# Replacing side chains on a nanobody against an Lrp/AsnC regulator

The target is an Lrp/AsnC family transcriptional regulator from a Candidatus Bathyarchaeota archaeon, possibly just one domain of it. Its site combines an acidic stretch with a nearby hydrophobic patch. All structures and binding outcomes here are computed, not measured.

Target sequence: MLNNLFKLKSRKKSSVDEKPFISFILVKIEGELKETIRKLKEIPGIKNIYPVIGEYNLIIQLEVKDKDEVKKCISQIKSIDVIKGTLTLKVKPPAPEACIDVESEIIEAVGETGIVEPKYGGYEIKVLDESMFPWPLIFKLLLEYGFEIWVTQEKNKIVLSCKPTSE

Starting nanobody: QVQLQESGGGLVQAGGSLRLSCAASGRTFDIAEMAWFRQTPGKEREFVAAIWPRHDYLLYADSVKGRLTISRGNAKNTVSLQMNVLKPDDTAVYYCAARLRYDENRKFYWGQGTQVTVSS

Here is the predicted structure of the unmutated complex.
């Protein structure tokens, strides 16, 4: 029942001040995907790389110490010849909990390009039309509402799963 | 319950420019998404560009990136499509479309279309 409460009381102030700076970068490439992902994994600060189809080919999650390191990571990413475009999305601090119809906001954004289903404490968004799916908008909305996001792939379909941050 | 009216189509020489406009009118001012599609005879309607006004998010088809620009129009509930460096392949009927917030159908409402013809 409790070890978590005890941990919160004993947590160092420096660990709170040193929370990672999280950023998502949408990347468009014109070249070999597997080789590009291999090169990207060598860049410090990249936590996850998610292949997608549509306006962008990759969703890259950065976890670095500050904004200067984000700029350094972006420069290293852009140095790869096949990368033709990037769009950086900054994670905002969690908003105060409010009476917001999050499901309706997500549904309005995706339209017919996806299906939003409530799943155990959060949502699952099945992407139906990757080329018209508004990737940057959906990530922005979910992060602004304080959700953790997972991207998975189920036989030719991308699924976004999200759950409120327990912390 | 929303009506869409396109304007600005016409005949233009290759390499030229046109600016299309679309005005929305009707029951609600809460538009979730506005988009441009185009269609040539015998082909299916093709997505061109979209805007989510509440979020200032833009999406373009790869075939038009860098040449066509969607933006808010000068008037309320209006969007524009600036078309530069036009090619004969851009010849089509251009349709404005919109999806409304709080609409259970989540489907596009369509304008009547405006003809764009690019000659060489």
């Amino acid at each position: 029942m409790l070890n978590n409460l005890f941990k919160l009381k004993s947590r160092k102030k420096s660990s709170v001040d040193e929370k990672p700076f999280i950023s998502f970068i949408l990347v468009k490439i014109e070249g070999e995907l597997k080789e590009t992902i291999r090169k990207l994994k060598e860049i410090p600060g990249i936590k996850n790389i998610y292949p997608v189809i549509g306006e962008y080919n990759l969703i890259i999650q950065l976890e670095v110490k500050d904004k200067d390191e984000v700029k350094k990571c972006i420069s290293q990413i852009k140095s790869i010849d096949v990368i033709k475009g990037t769009l950086t999305l900054k994670v905002k601090p969690p908003a105060p909990e409010a009476c917001i119809d999050v499901e309706s906001e997500i549904i309005e954004a995706v339209g017919e390009t996806g299906i939003v289903e409530p799943k155990y404490g959060g949502y699952e968004i099945k992407v139906l039309d990757e080329s018209m799916f508004p990737w940057p908008l959906i990530f922005k909305l979910l992060l602004e509402y304080g959700f953790e996001i997972w991207v998975t792939q189920e036989k030719n379909k991308i699924v976004l799963s999200c759950k409120p941050t327990s912390e | 319950q929303v009506q869409l009216q396109e304007s600005g189509g016409g005949l233009v020489q290759a390499g030229g420019s046109l600016r299309l406009s679309c005005a929305a009118s009707g029951r609600t001012f809460d538009i979730a998404e506005m988009a441009w599609f185009r269609q040539t005879p015998g082909k299916e309607r093709e997505f061109v560009a979209a805007i989510w006004p509440r979020h200032d998010y833009l999406l373009y088809a790869d075939s038009v990136k860098g040449r066509l620009t969607i933006s808010r129009g000068n008037a309320k509930n209006t969007v524009s499509l600036q078309m530069n460096v036009l090619k004969p392949d851009d010849t089509a009927v251009y349709y404005c479309a919109a999806r409304l917030r709080y609409d259970e159908n989540r489907k596009f409402y369509w304008g009547q279309g405006t003809q764009v013809t690019v000659s060489s």

On the target, the acidic stretch includes Glu105, Glu108 and Glu112, while Met132, Pro134, Pro136 and Leu137 supply the nonpolar surface. Numbering runs sequentially along each chain, without an antibody scheme. Each trial makes replacements in the incumbent, the best binder so far, and is compared with it.

## Trial 1: A35Y and H55F

The binder's Ala35, in CDR1, has no lasting contact with the target, while His55, in CDR2, rests against the target's Leu137. The double variant's affinity is estimated to be far lower than the incumbent's. It cannot be docked reliably, so neither replacement can be singled out, and both are dropped.

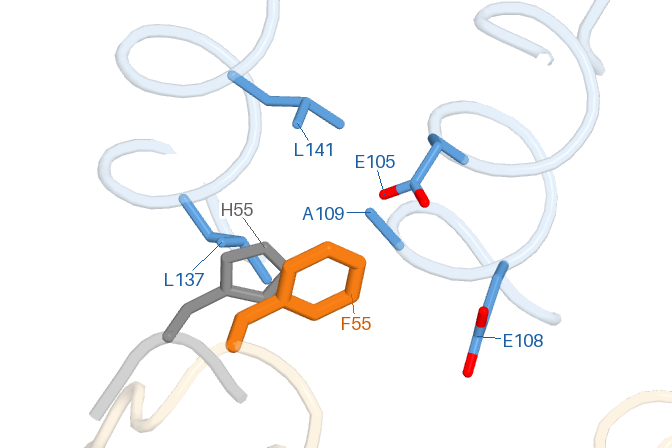
H55F near the target's Glu105, Glu108, Ala109, Leu137 and Leu141, with the old side chain gray, the new one orange and target residues blue. The close-ups each come from a single predicted structure, whose polar contacts are dashed; the discussion ignores those that don't recur across predictions.

## Trial 2: P53L and R99Y

The binder's Pro53, in CDR2, makes no regular contact. Arg99, in CDR3, hydrogen-bonds to the backbone of the target's Glu108 and Ala109 and lies against Gly111. If these replacements are introduced, binding is predicted to weaken sharply. No dependable pose emerges. Losing proline's rigidity or arginine's hydrogen bonds could each contribute, and the starting design stays.

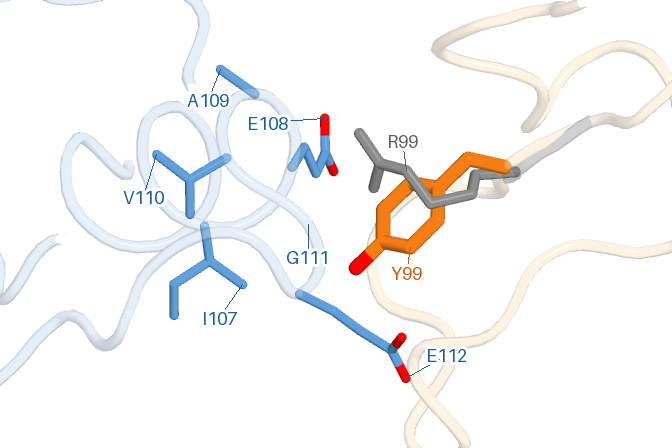
R99Y laid onto the earlier pose, beside the target's Ile107 through Glu112.

## Trial 3: A35Y

Here only the binder's Ala35 changes, trading a methyl group with no target partner for a phenol ring. With this replacement applied, predicted binding goes down. The pose is again uncertain, so contacts offer no explanation. This background may accommodate the ring poorly, and alanine remains.

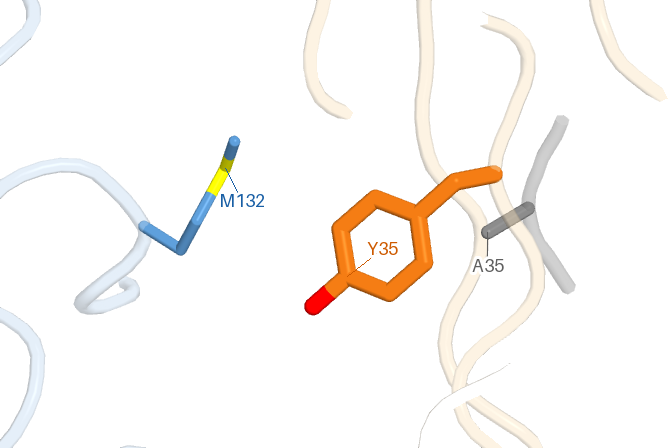
A35Y beside the target's Met132.

## Trial 4: R54L, Y57F, R99K and Y102I

In CDR2, the binder's Arg54 forms salt bridges with the target's Glu105 and Glu108, while Tyr57 hydrogen-bonds to Glu55 and covers Pro134, Pro136 and Leu137. In CDR3, Arg99 holds the target's backbone and Tyr102 grazes its Glu108.

Carrying all four replacements, the binder is expected to bind less readily, and the set is discarded. Its placement is unreliable. Removing a positive charge that faces glutamates is a plausible cost, but nothing isolates it.

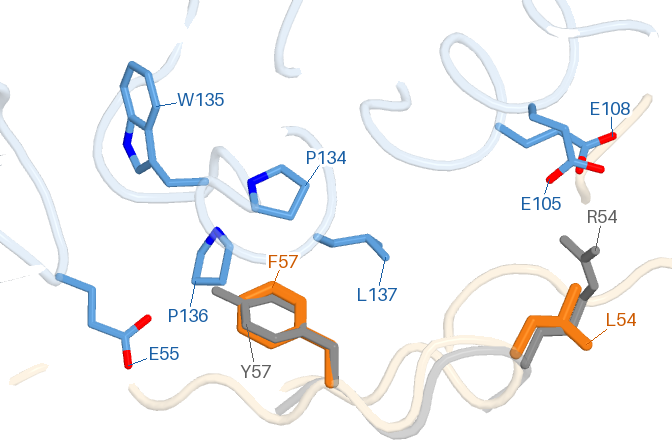
Y57F and R54L laid onto the earlier pose, with the target's Glu55, Glu105, Glu108 and Pro134 through Leu137.

## Trial 5: R99F and Y102N

The binder's Arg99 donates hydrogen bonds to the backbone of the target's Glu108 and Ala109, and Tyr102 only brushes Glu108. This variant's affinity is estimated to be higher than the incumbent's, and it takes over.

Phe99 lies against the target's Gly111 and Glu112, while Asn102 skims Ser104 and Glu108. The binder's Phe108 also gains packing and a backbone hydrogen bond with Glu112. Meanwhile Tyr57 and Leu59 lose their contacts with the target's Glu55, and Arg101 its salt bridge to Glu105. Glycine leaves backbone exposed, which may suit a flat ring, though the two replacements share the credit.

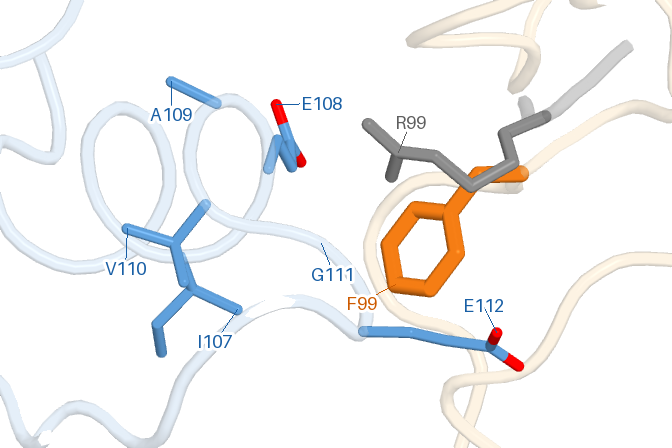
R99F alongside the target's Ile107 through Glu112.

## Trial 6: A35Y

The binder's Ala35 still has no consistent partner, but CDR3 now carries Phe99 and Asn102. If tyrosine is introduced here, binding is predicted to weaken greatly. Without a trustworthy pose the cause stays unclear, and the incumbent holds.

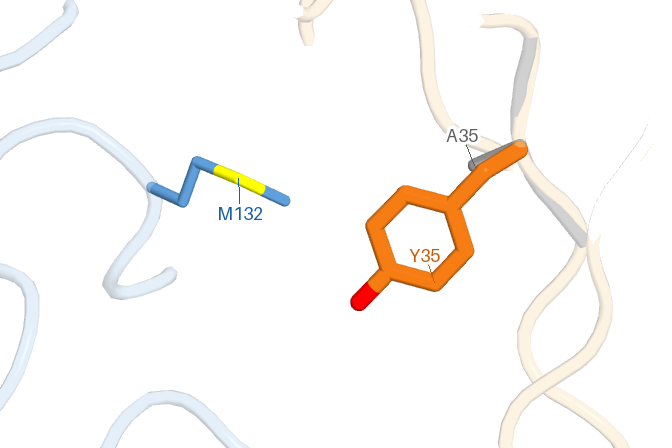
A35Y laid onto the earlier pose, near the target's Met132.

## Trial 7: E33Q

The binder's Glu33, in CDR1, has no stable contact with the target. When it becomes glutamine, computed binding goes up, and the replacement is kept.

Gln33 hydrogen-bonds to the backbone of the target's Glu108. The binder's Arg101 regains its salt bridge to Glu105, while Phe99 slips off Glu112. The likely benefit is twofold: an amide can donate a hydrogen bond where a carboxylate cannot, and a negative charge disappears from beside an acidic surface.

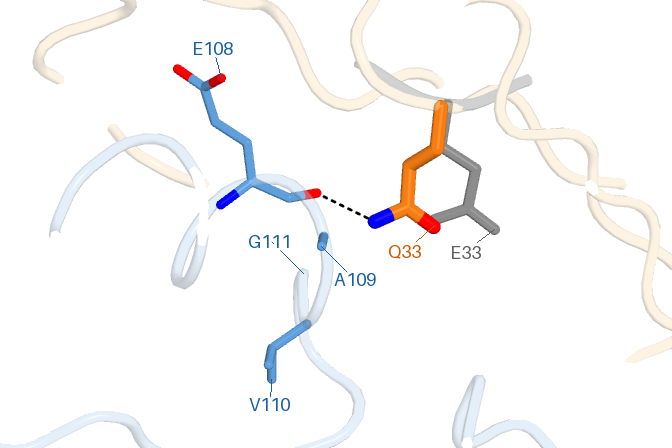
E33Q next to the target's Glu108, Ala109, Val110 and Gly111.

## Trial 8: Q33W and R54Y

The binder's Gln33 holds the backbone of the target's Glu108, and Arg54 pairs with Glu105. With aromatics at both positions, the binder is predicted to bind far less readily, so both are rejected. No clear pose results. Bulky rings may be poor substitutes for these flexible polar groups, though their effects cannot be separated.

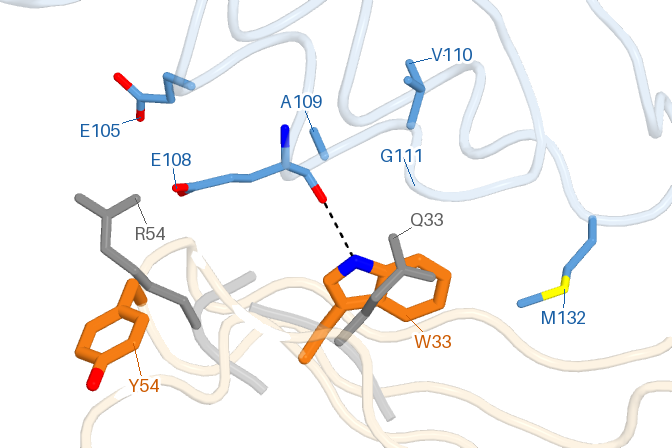
Q33W and R54Y with the target's Glu105, Glu108 through Gly111, and Met132.

## Trial 9: A35Y

The binder's Ala35, still without a target partner, now shares its loop with Gln33. The tyrosine variant's affinity is estimated to be much lower than the incumbent's. Its docking is too uncertain to suggest why, and alanine stays.

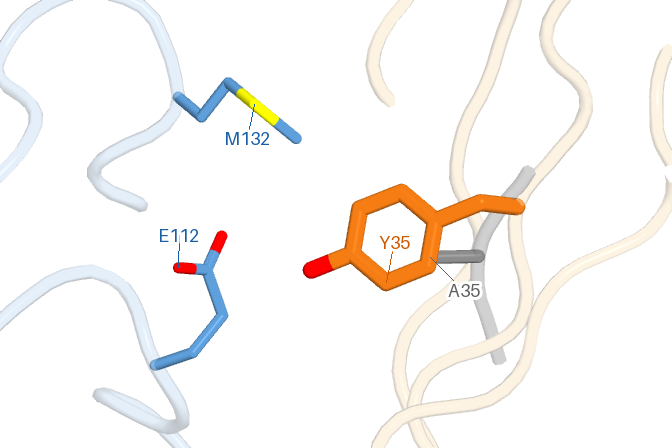
A35Y near the target's Glu112 and Met132.

## Trial 10: F29S, A35Y, H55F and F99Y

In CDR1, neither Phe29 nor Ala35 engages the target. The binder's His55 touches the target's Leu137 and Leu141, and Phe99 lies along Ile107, Glu108 and Gly111. If all four replacements are introduced, binding is predicted to improve, making this the new incumbent.

Tyr35 now meets the target's Met132, and Tyr99 covers Gly111 and Glu112. Phe55 keeps both leucines and extends to Glu105 and Ala109, as might suit a larger, less polar ring. Ser29 stays out of contact. The binder's Trp52 adds packing with Ala109, and Arg54 gains packing with Glu105 and a salt bridge to Glu108. Arg101, Asn102 and Arg106 give up contacts with the target's Glu105, Glu108 and Ile107, respectively.

A35Y and H55F fared badly together in the starting design, so their value probably depends on the surrounding residues. This trial cannot credit any one replacement.

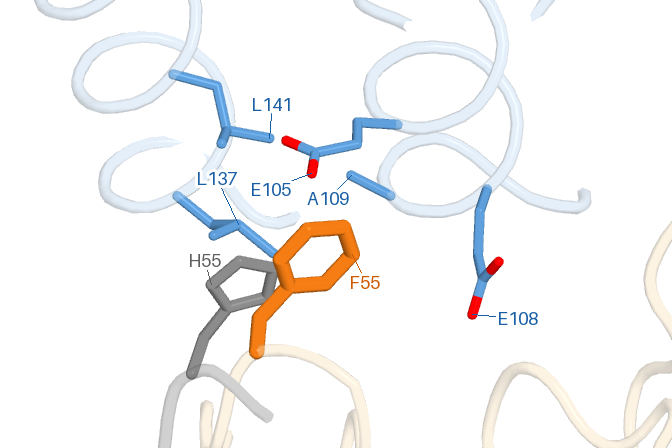
H55F among the target's Glu105, Glu108, Ala109, Leu137 and Leu141.

## Trial 11: A32V

The binder's Ala32, in CDR1, sits against the target's Glu108. With valine applied here, modelled binding goes down steeply, so alanine is retained.

Val32 still touches Glu108, but the binder's Gln33 moves its hydrogen bond from the Glu108 backbone to that of Glu112, and Tyr35 also bonds to Glu112. Phe37 loses the target's Met132, and Arg101 its packing with Glu108. The branched side chain seems to nudge the whole interface out of register.

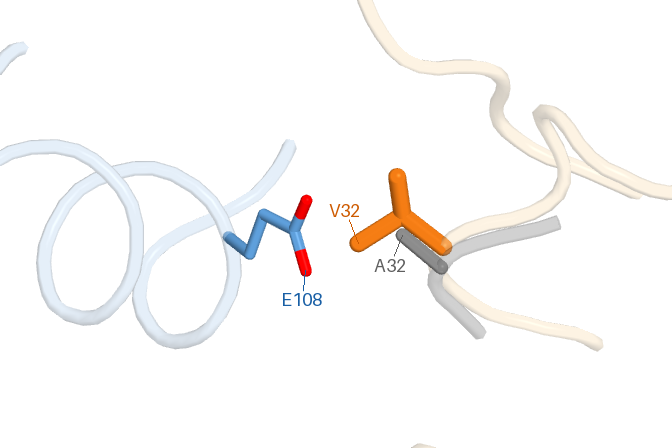
A32V against the target's Glu108.

## Trial 12: L59Y

The binder's Leu59, in CDR2, contacts the target's Glu55 and Met132. Given tyrosine instead, the binder is expected to bind less readily, and leucine stays. Tyr59 keeps both contacts and adds hydrogen bonds to the backbone of the target's Glu55 and Ser131. The contacts do not explain the decline, a reminder that extra hydrogen bonds guarantee nothing.

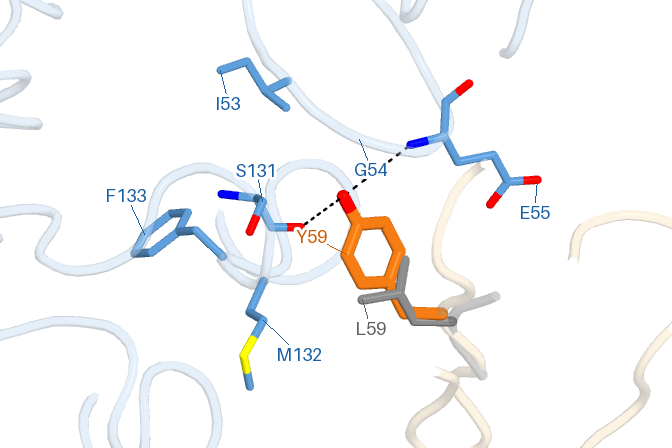
L59Y with the target's Ile53 through Glu55 and Ser131 through Phe133.

## Trial 13: Y35A

The binder's Tyr35 leans on the target's Met132, and this replacement restores the original alanine. The variant's affinity is estimated to be far lower than the incumbent's, so tyrosine remains.

Ala35 no longer reaches the target. The binder's Gln33 loses its bond to Glu108 and Trp52 its packing with Ala109, although Phe108 gains a backbone hydrogen bond to Glu112. This isolates Tyr35 as valuable in the present background, perhaps because it steadies neighboring contacts, even though it hurt in earlier ones.

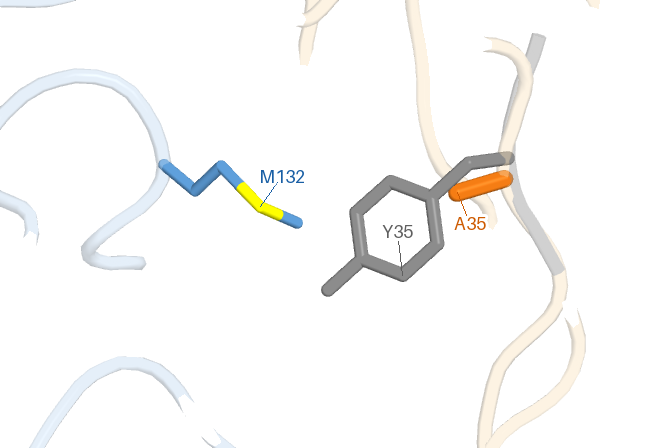
Y35A beside the target's Met132.

## Trial 14: F108R

The binder's Phe108, in CDR3, rests on the target's Glu112. If arginine is introduced, binding is predicted to improve, and the replacement carries forward. Arg108 preserves the packing and adds a salt bridge to Glu112, which also gains a hydrogen bond from the binder's Tyr35. Arginine probably suits this spot because its long chain can lie against the glutamate while its tip complements the charge.

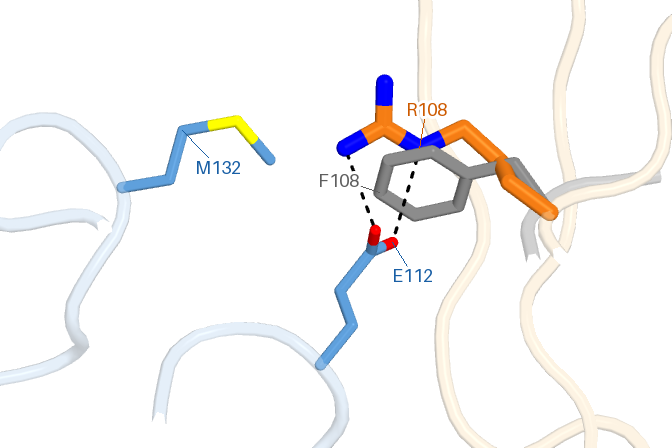
F108R with the target's Glu112 and Met132.

## Trial 15: A32L and W52F

The binder's Ala32 abuts the target's Glu108. Trp52, in CDR2, hydrogen-bonds to the backbone of the target's Ala109 and nestles against Ala109, Pro134 and Leu137. With both replacements applied, computed binding falls sharply, and neither is kept.

Leu32 still touches Glu108, but Phe52 retains only Pro134. Phenylalanine lacks tryptophan's reach and its hydrogen-bonding NH, and leucine may crowd position 32 as valine seemed to. Either could contribute.

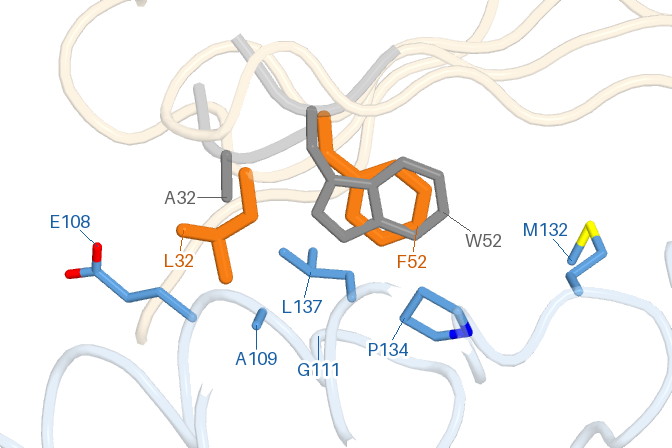
W52F and A32L with the target's Glu108, Ala109, Gly111, Met132, Pro134 and Leu137.

## Trial 16: W52L and R108K

The binder's Trp52 links the target's Ala109 to Pro134 and Leu137, while Arg108 lies against Glu112 and pairs with its charge. With these replacements, the binder is predicted to bind less readily, and the incumbent stands.

Leu52 touches only Ala109. Lys108 keeps the salt bridge and gains a backbone hydrogen bond to Glu112, but loses the packing. The binder's Tyr35 releases Glu112, while Gln33 bonds to the Ala109 backbone. Losing the indole is a plausible cause, though lysine may share responsibility.

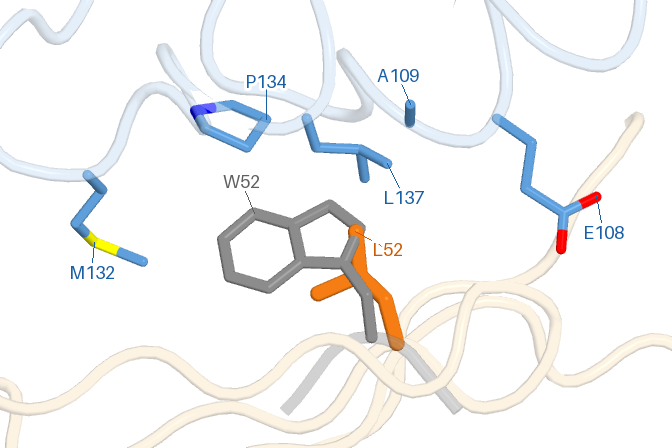
W52L near the target's Glu108, Ala109, Met132, Pro134 and Leu137.

## The final design

The best design comes from trial 14 and carries F29S, E33Q, A35Y, H55F, R99Y, Y102N and F108R. It is predicted to bind far better than the starting nanobody, with a confidently modelled interface.

Final sequence: QVQLQESGGGLVQAGGSLRLSCAASGRTSDIAQMYWFRQTPGKEREFVAAIWPRFDYLLYADSVKGRLTISRGNAKNTVSLQMNVLKPDDTAVYYCAAYLRNDENRKRYWGQGTQVTVSS

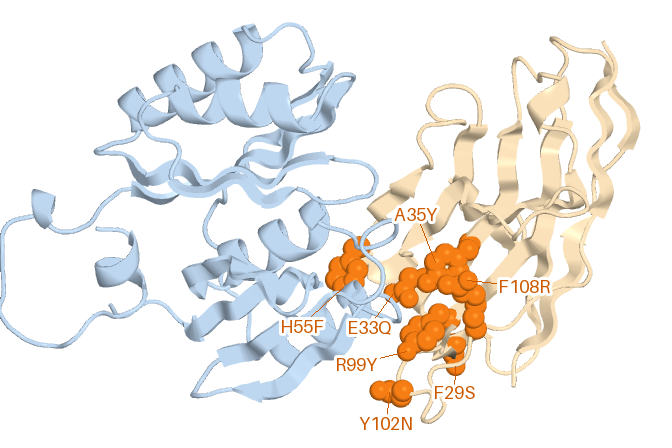
The final complex, with the target pale blue, the binder pale orange and side chains that differ from the start shown as orange spheres.

## What this target wants from a binder

Along the target's acidic stretch, the predictions favor positive charges and hydrogen-bond donors. The binder's Arg54 pairs with Glu105 and Glu108, Arg101 with Glu108, and Arg108 with Glu112, while neutral Gln33 and Arg106 hold the target's backbone. Of these, only Gln33 and Arg108 are supported by single replacements. In the framework, Asp62 and Lys65 complement the target's Lys28 and Glu55, but go untested.

On the nonpolar surface, the predictions favor aromatics. The binder's Trp52, Phe55 and Tyr57 gather around the target's Leu137, while Tyr35, Phe37 and Phe47 join Leu59 around Met132. Tyr99 adds a ring over the target's Gly111 and Glu112.

They argue against glutamate at binder position 33, extra bulk at 32 and tyrosine at 59. Variants that shrink Trp52 or remove Arg54 also fare worse, though always alongside other replacements. Tyrosine at 35 is favored only in the later background, so a replacement that disappoints once can be worth revisiting after its neighbors change.